Interviewer: What surface of the target does this binder cover?

Designer: A largely hydrophobic helical face and a neighbouring strand edge on cell division protein ZapA, from an Oscillospiraceae bacterium. The 63-residue minibinder lays two helices against the face and a short strand along the edge. All structures and effects of swaps here are computed predictions, not measurements.

Interviewer: The target sequence is: MLKNTLIVQINGQDYTLASEESREYMLGIADAVDQTMKEINQLRPDLNTAMLAVLTALNIAEKSGALQRENESLKQQLSASNERVRRLEAELQRGRR

The starting binder is: MDAIERLSEEEREAFRRLMRLRRDLPPEHRAMVQLAIYIFLAERGIPVEIPDGIEIIEPEEEQ

Structure prediction before any mutation:
């Protein structure tokens, strides 16, 4: 099975990545990690690279969870709104006879 | 010296939590978290296999 490889720079260090995914996909993932690492490094310049990487992973996971919860809340709001519209439409039809 | 012994208590706890959390993430977020975990492991010299996704590999040597 053929894997794509890509050399990327993350927080100032080079890494060789391998995946069955495209190079464009791998670059996007690496860029997101790099950006988050740099943001945390700016706030906490005292962190060593290992702890910086751990906090980056935790930050991404927490943000992902928060987005999932907001998405579910919005889906529930949309579903409730659609149900209300259907009720009003039914009432209008009944009243129009 | 064993690589595991170089980890702080905080680092081990965070790693265990991340290994649990990553399984429930959407594919792109999971890939990002797993790459960050690989960077952590590479920095600490700890070999860990994470199923599928993007791997960090050693540079190719001339053979």
């Amino acid at each position: 099975m053929l894997k794509n490889t890509l050399i990327v720079q993350i927080n100032g260090q080079d890494y060789t990545l391998a995946s069955e995914e495209s190079r464009e996909y791998m670059l996007g993932i690496a860029d997101a990690v790099d950006q988050t690492m740099k943001e945390i490094n700016q706030l906490r310049p005292d962190l060593n690279t290992a702890m910086l990487a751990v906090l980056t992973a935790l930050n991404i996971a927490e943000k992902s969870g928060a987005l999932q919860r907001e998405n579910e809340s919005l889906k529930q709001q949309l579903s409730a709104s659609n149900e209300r519209v259907r009720r009003l439409e039914a009432e209008l039809q009944r009243g129009r006879r | 010296m064993d690589a595991i012994e170089r980890l702080s208590e905080e680092e081990r706890e965070a790693f265990r939590r991340l290994m649990r959390l990553r399984r429930d993430l959407p594919p792109e977020h999971r890939a990002m978290v797993q790459l960050a975990i690989y960077i952590f492991l590479a920095e600490r010299g700890i070999p860990v296999e994470i199923p599928d996704g993007i791997e960090i590999i050693e540079p190719e040597e001339e053979q």

Up, down or flat: how does R23E/P26G/F40V/I57L in the binder affect binding?

Designer: Far down, by prediction. Binder Gly26 hardly reaches target Gln68, where proline rested, and binder His29 loses its hydrogen bond to target Ser64. Binder Val40 and Leu57 keep the old partners, while position 23 has no lasting contact either way. No single swap can be blamed.

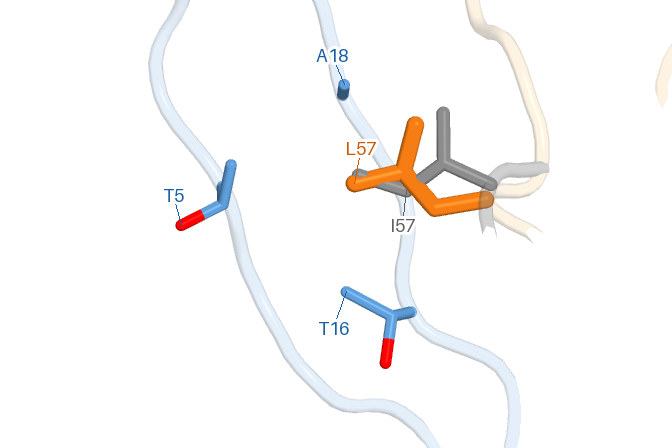
I57L is shown near target Thr5, Thr16 and Ala18, with the old side chain gray, the new one orange and target residues blue. Here and below, any dashes link polar atoms that lie close in one sampled model; a bond that most other predictions lack is treated as absent in the text.

Interviewer: Is P26G/I57L alone a gain, a loss or neutral?

Designer: A predicted loss, though a smaller one. The packing on target Gln68 and the hydrogen bond to target Ser64 disappear again. Flexible glycine may hold this loop less firmly than proline, but it isn't separated from I57L.

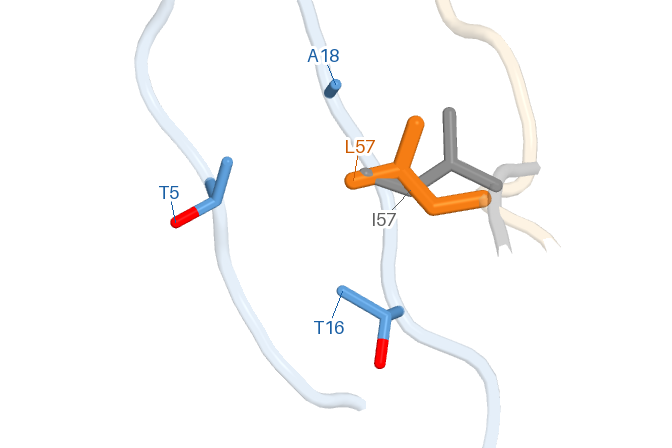
I57L is shown beside target Thr5, Thr16 and Ala18.

Interviewer: Is L18A/E55R an upgrade over the starting design?

Designer: Yes, a large predicted upgrade, and both swaps carry forward. In the binder's first helix, Ala18 keeps target Ala57 and Leu58 but gives up Val54, which binder Ala14 now meets. Binder Ala36 and Ile37 also gain contacts, so the smaller side chain may let the helices settle closer. On the strand, binder Arg55 trades a salt bridge with target Lys3 for packing against target Leu2. Either swap could drive the gain.

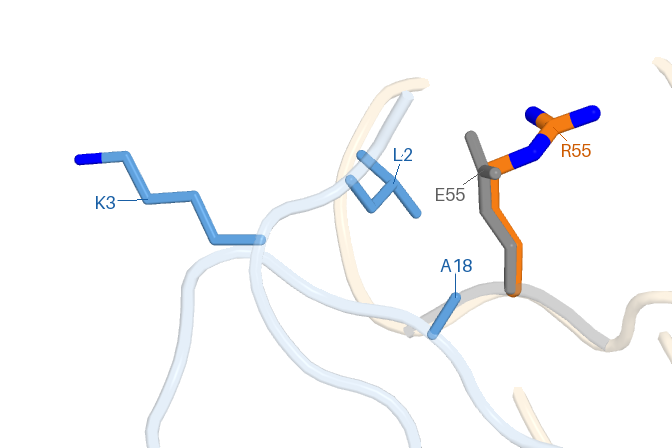
E55R is shown with target Leu2, Lys3 and Ala18.

Interviewer: What is the expected effect of adding R17Y/A31Y/V33Y/G53I?

Designer: It is expected to diminish binding sharply, and no reliable pose emerges. Beforehand, binder Ala31 sits against target Ile29, and binder Val33 against target Ala57, Ile60 and Ala61. Tyrosines may be too bulky for those places.

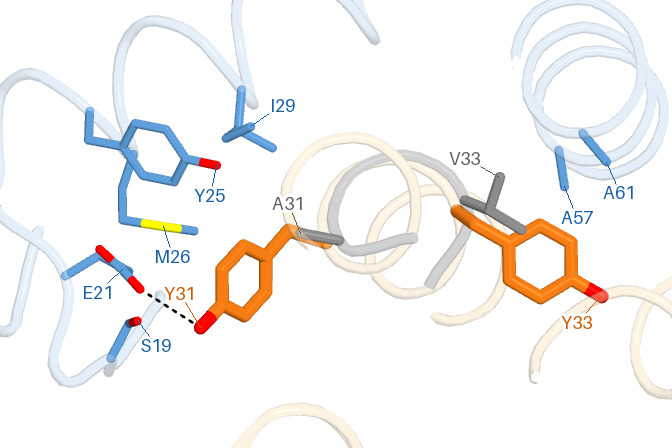
A31Y/V33Y is shown near target Tyr25, Ile29, Ala57 and Ala61.

Interviewer: Does E10F/I39L/F40L/I54T send binding up, down or nowhere?

Designer: Steeply down, as modelled. In the binder's loop, Ile54 nestles among target Leu17, Tyr25, Met26 and Ile29, whereas threonine leaves them and hydrogen-bonds to target Ser19. Binder Leu39 and Leu40 both lose target Ala53. The lost hydrophobic packing plausibly outweighs binder Phe10's added contact with target Leu55.

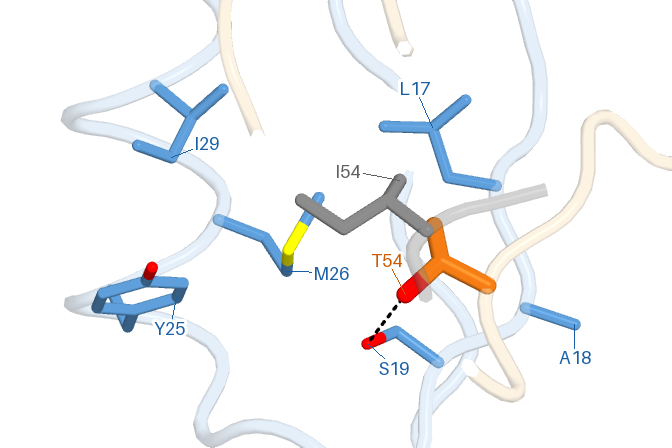
I54T is shown among target Leu17, Ser19, Tyr25, Met26 and Ile29.

Interviewer: How would you label A14L/F15Y/P26G/M32K: gain, loss or neutral?

Designer: Neutral in the prediction, so it isn't kept. Binder Leu14 spreads from target Val54 onto Met51, Leu55 and Leu58, and binder Gly26 makes a backbone hydrogen bond to target Gln68. Binder Lys32 keeps methionine's partners but brings a charge to a nonpolar patch. Benefits and costs may cancel.

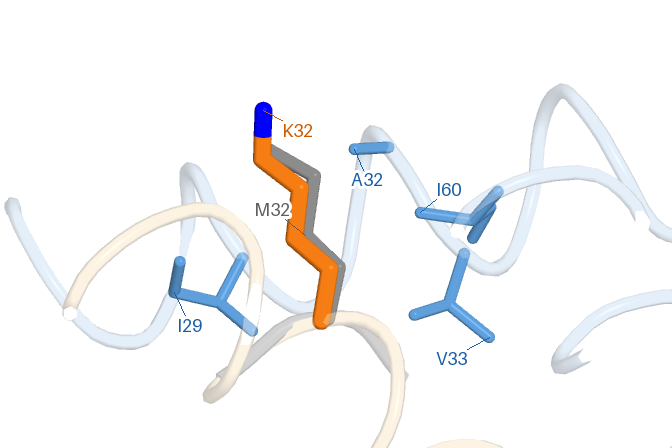
M32K is shown against target Ile29, Ala32, Val33 and Ile60.

Interviewer: Is D24G/G53S an upgrade over the best design so far?

Designer: No, it's predicted to be a sideways move. Binder position 24 makes no stable contact before or after. Binder Ser53 adds a backbone hydrogen bond to target Ser19, which may merely replace one with water.

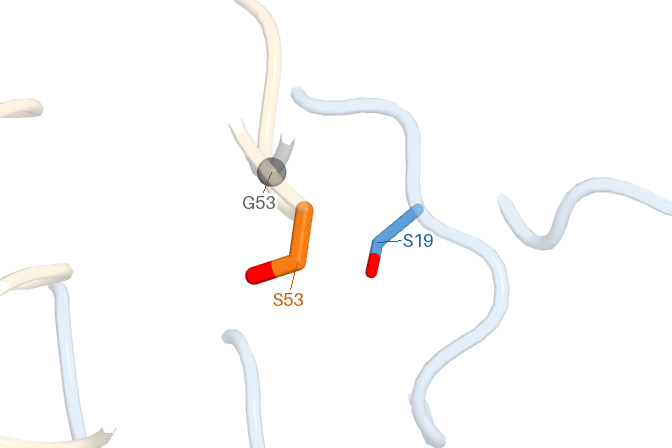
G53S is shown next to target Ser19.

Interviewer: What should we expect from L25P/E28A/I39V/I54Y?

Designer: Much weaker predicted binding. Binder Tyr54 retains only target Met26 from isoleucine's cluster, suggesting that the ring fits poorly. Binder Val39 falls short of target Ile10, binder Pro25 loses target Ala61, and the hydrogen bond from binder His29 to target Ser64 goes too.

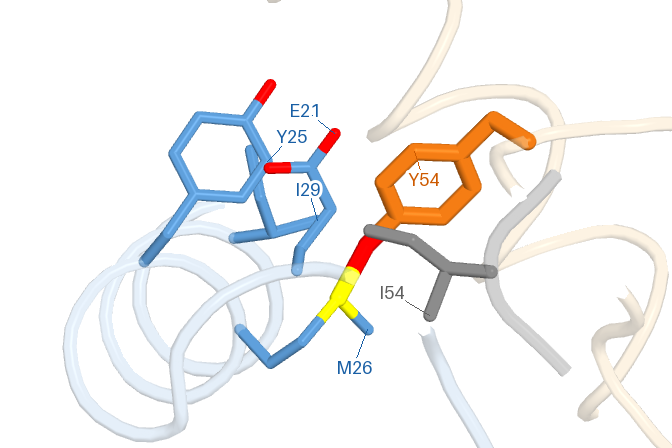
I54Y is shown near target Tyr25, Met26 and Ile29, with the old binder laid onto the new pose.

Interviewer: Up, down or flat for L25F/F40V?

Designer: Far down in the prediction, with no trustworthy placement of the binder. In the best design so far, binder Leu25 lies on target Ala61 and Ser64, and binder Phe40 covers target Ala50, Ala53 and Val54. The swaps may crowd the first site and underfill the second.

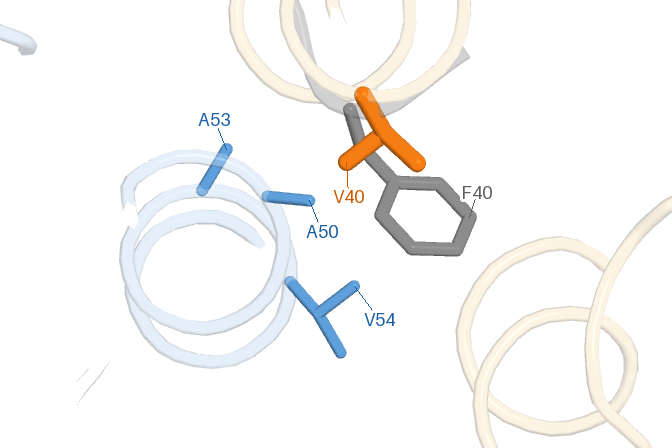
F40V is shown with target Ala50, Ala53 and Val54.

Interviewer: Gain, loss or neutral for E10G/L25T/F40M/R44N?

Designer: A large computed loss. Binder Met40 holds only target Ala50, while the binder's shorter Gly10, Thr25 and Asn44 just graze the former partners. Binder Ala18 and Ile37 also leave target Ala57, so packing thins along the helical face.

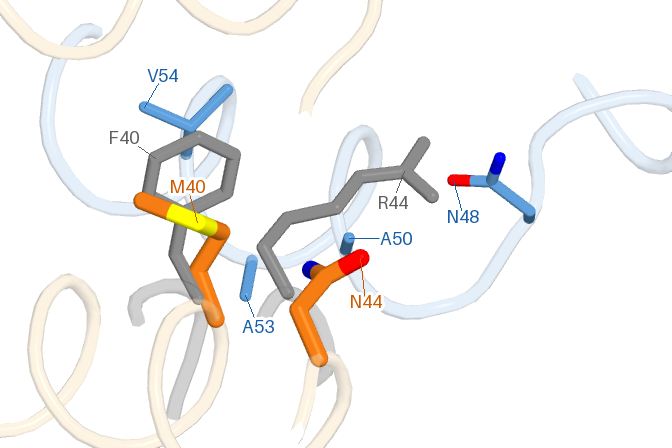
F40M/R44N is shown beside target Asn48, Ala50, Ala53 and Val54.

Interviewer: Does A14V/F15Y/M32I/V48P count as an upgrade?

Designer: Yes, it's a predicted upgrade, and all four swaps carry forward. Binder Val14 extends from target Val54 to Leu55 and Leu58, and binder Ile32 adds target Val33 to methionine's contacts. These branched, nonpolar side chains plausibly fill the surface better. Binder Tyr15 only brushes the target and Pro48 has no stable contact, though either could help indirectly.

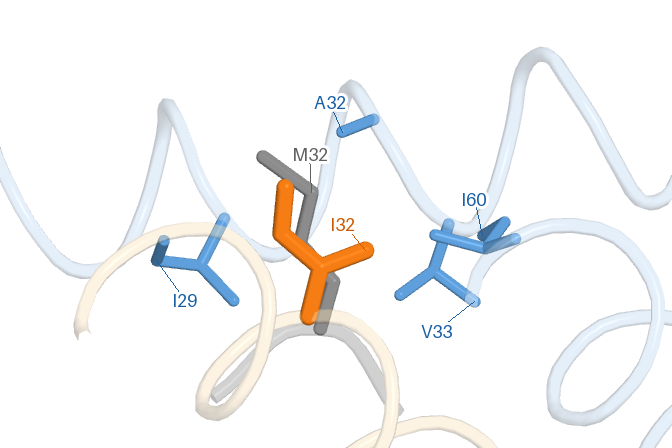
M32I is shown against target Ile29, Ala32, Val33 and Ile60.

Interviewer: What is the expected effect of E11V/R17H/A31I/I54Y?

Designer: Binding is expected to fall heavily, and the pose becomes uncertain. The swaps remove binder Arg17, which lies against target Leu58 and forms a salt bridge with target Glu62, and again put tyrosine in binder Ile54's place. Both are suspects, but the new contacts can't be read.

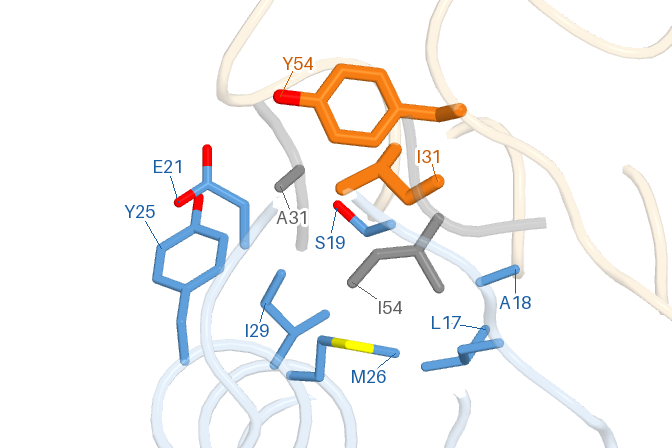
I54Y/A31I is shown near target Leu17, Tyr25, Met26 and Ile29.

Interviewer: Is binding up, down or flat with L25V/I39L/R44A/I54K?

Designer: Predicted to be far down, without a dependable pose. All four binder positions touch the target beforehand. Lysine at 54 seems especially ill suited, since it offers a charge to a hydrophobic cluster, but that is an inference.

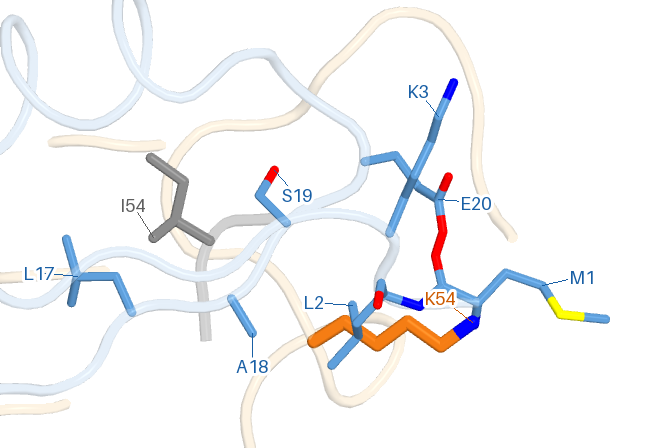
I54K is shown near target Lys3, Leu17, Ala18 and Ser19, with the variant laid onto the earlier design's pose.

Interviewer: Which label fits F40A/I57L: gain, loss or neutral?

Designer: Loss, according to the prediction. Binder Ala40 touches target Ala50 and Ala53 but misses Val54, which phenylalanine reached. Binder Leu57 preserves the backbone hydrogen bond to target Thr16 and the packing around it. That points toward the missing ring, although every design with I57L fares worse, so it can't be cleared.

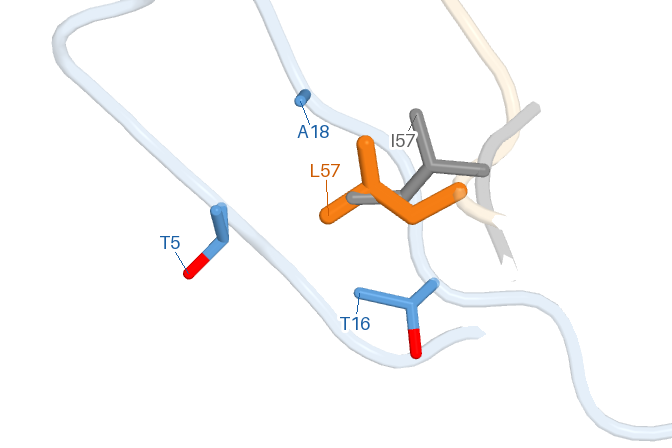
I57L is shown alongside target Thr5, Thr16 and Ala18.

Interviewer: Is R17Y/L25H/E28D/I39W an upgrade over the best design so far?

Designer: No, it's a severe predicted downgrade, and the binder can't be placed with confidence. Binder Ile39 fits between target Ile10, Tyr15 and Ala53, where tryptophan may be too large. Replacing binder Arg17 and Leu25 also removes a salt-bridging charge and a nonpolar contact residue.

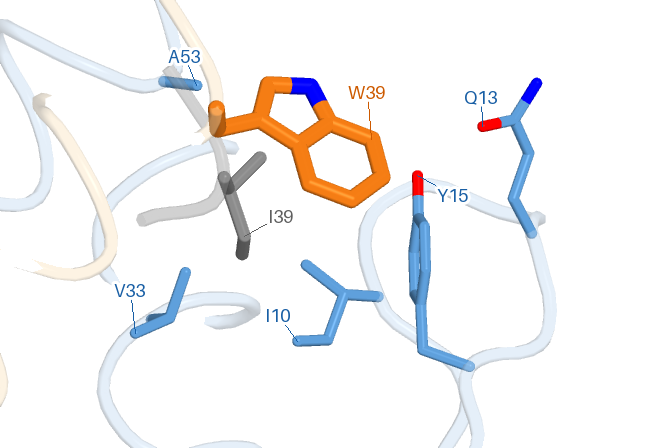
I39W is shown among target Ile10, Gln13, Tyr15, Val33 and Ala53.

Interviewer: What is E28R/E62I expected to do?

Designer: It is expected to have essentially no effect, and isn't kept. Binder Arg28 rests on target Ile29, which glutamate only skimmed, and binder Ile62 newly meets target Thr16. These contacts may be too peripheral to matter.

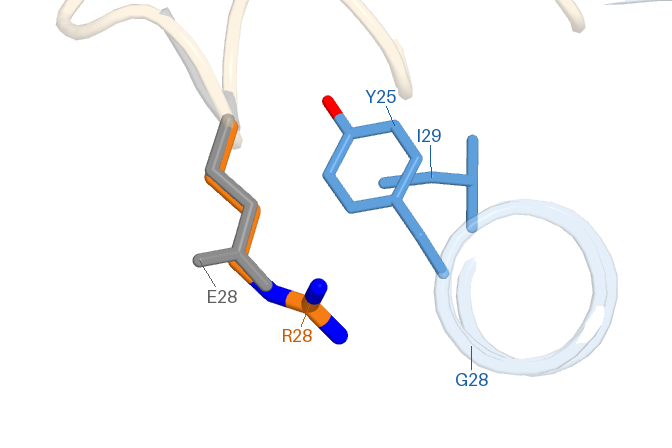
E28R is shown with target Tyr25, Gly28 and Ile29.

Interviewer: Up, down or flat with V14A/F40A/R44Y/G53D?

Designer: Far down, as computed. Binder Ala14 scarcely reaches target Val54, Leu55 and Leu58, which valine covered. Binder Ala40 and Tyr44 still meet the target, and binder Asp53 gains hydrogen bonds to target Ser19 and Tyr25. Those bonds may not repay the nonpolar bulk removed at binder positions 14 and 40.

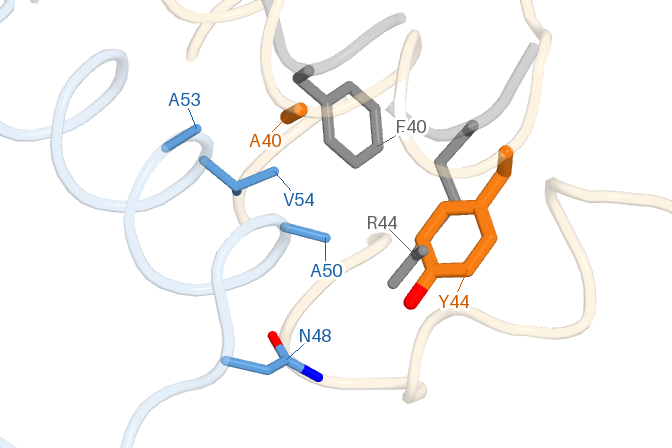
F40A/R44Y is shown beside target Asn48, Ala50, Ala53 and Val54.

Interviewer: Which design is best overall?

Designer: The one combining L18A/E55R with A14V/F15Y/M32I/V48P. It is predicted to bind far better than the start, with a confidently modelled interface. Its sequence is: MDAIERLSEEEREVYRRAMRLRRDLPPEHRAIVQLAIYIFLAERGIPPEIPDGIRIIEPEEEQ

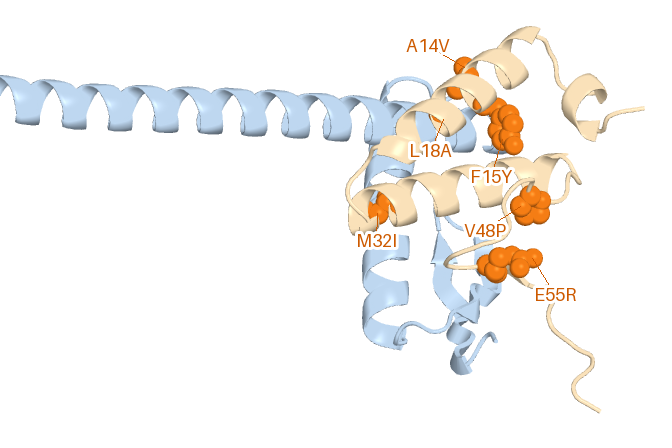
The whole final complex is shown with the target pale blue, the binder pale orange and side chains that differ from the start as orange spheres.

Interviewer: What does this target want from a binder?

Designer: The predictions favor nonpolar side chains sized to each site. On the binder's first helix, that means Val14 and a small Ala18 over the target stretch from Val54 to Leu58, with Arg17 pairing with target Glu62. On its second helix, Ile32, Val33, Leu35 and Ala36 form the hydrophobic centre, Ile39 fits against target Ile10 and Tyr15, and aromatic Phe40 covers target Ala50 and Val54. At one edge, binder Leu25, Pro26 and the hydrogen-bonding His29 hold the region around target Ser64. At the other, binder Ile54 fills a hydrophobic cluster, while binder Arg55 and Ile57 pair through their backbones with the target strand.

Because the swaps come in groups, individual preferences remain inferences. Still, the predictions disfavor designs that put large rings at binder positions 31, 33 or 39, shrink Phe40, or replace Leu25 or Ile54, and they favor preserving that packing over adding hydrogen bonds at the rim.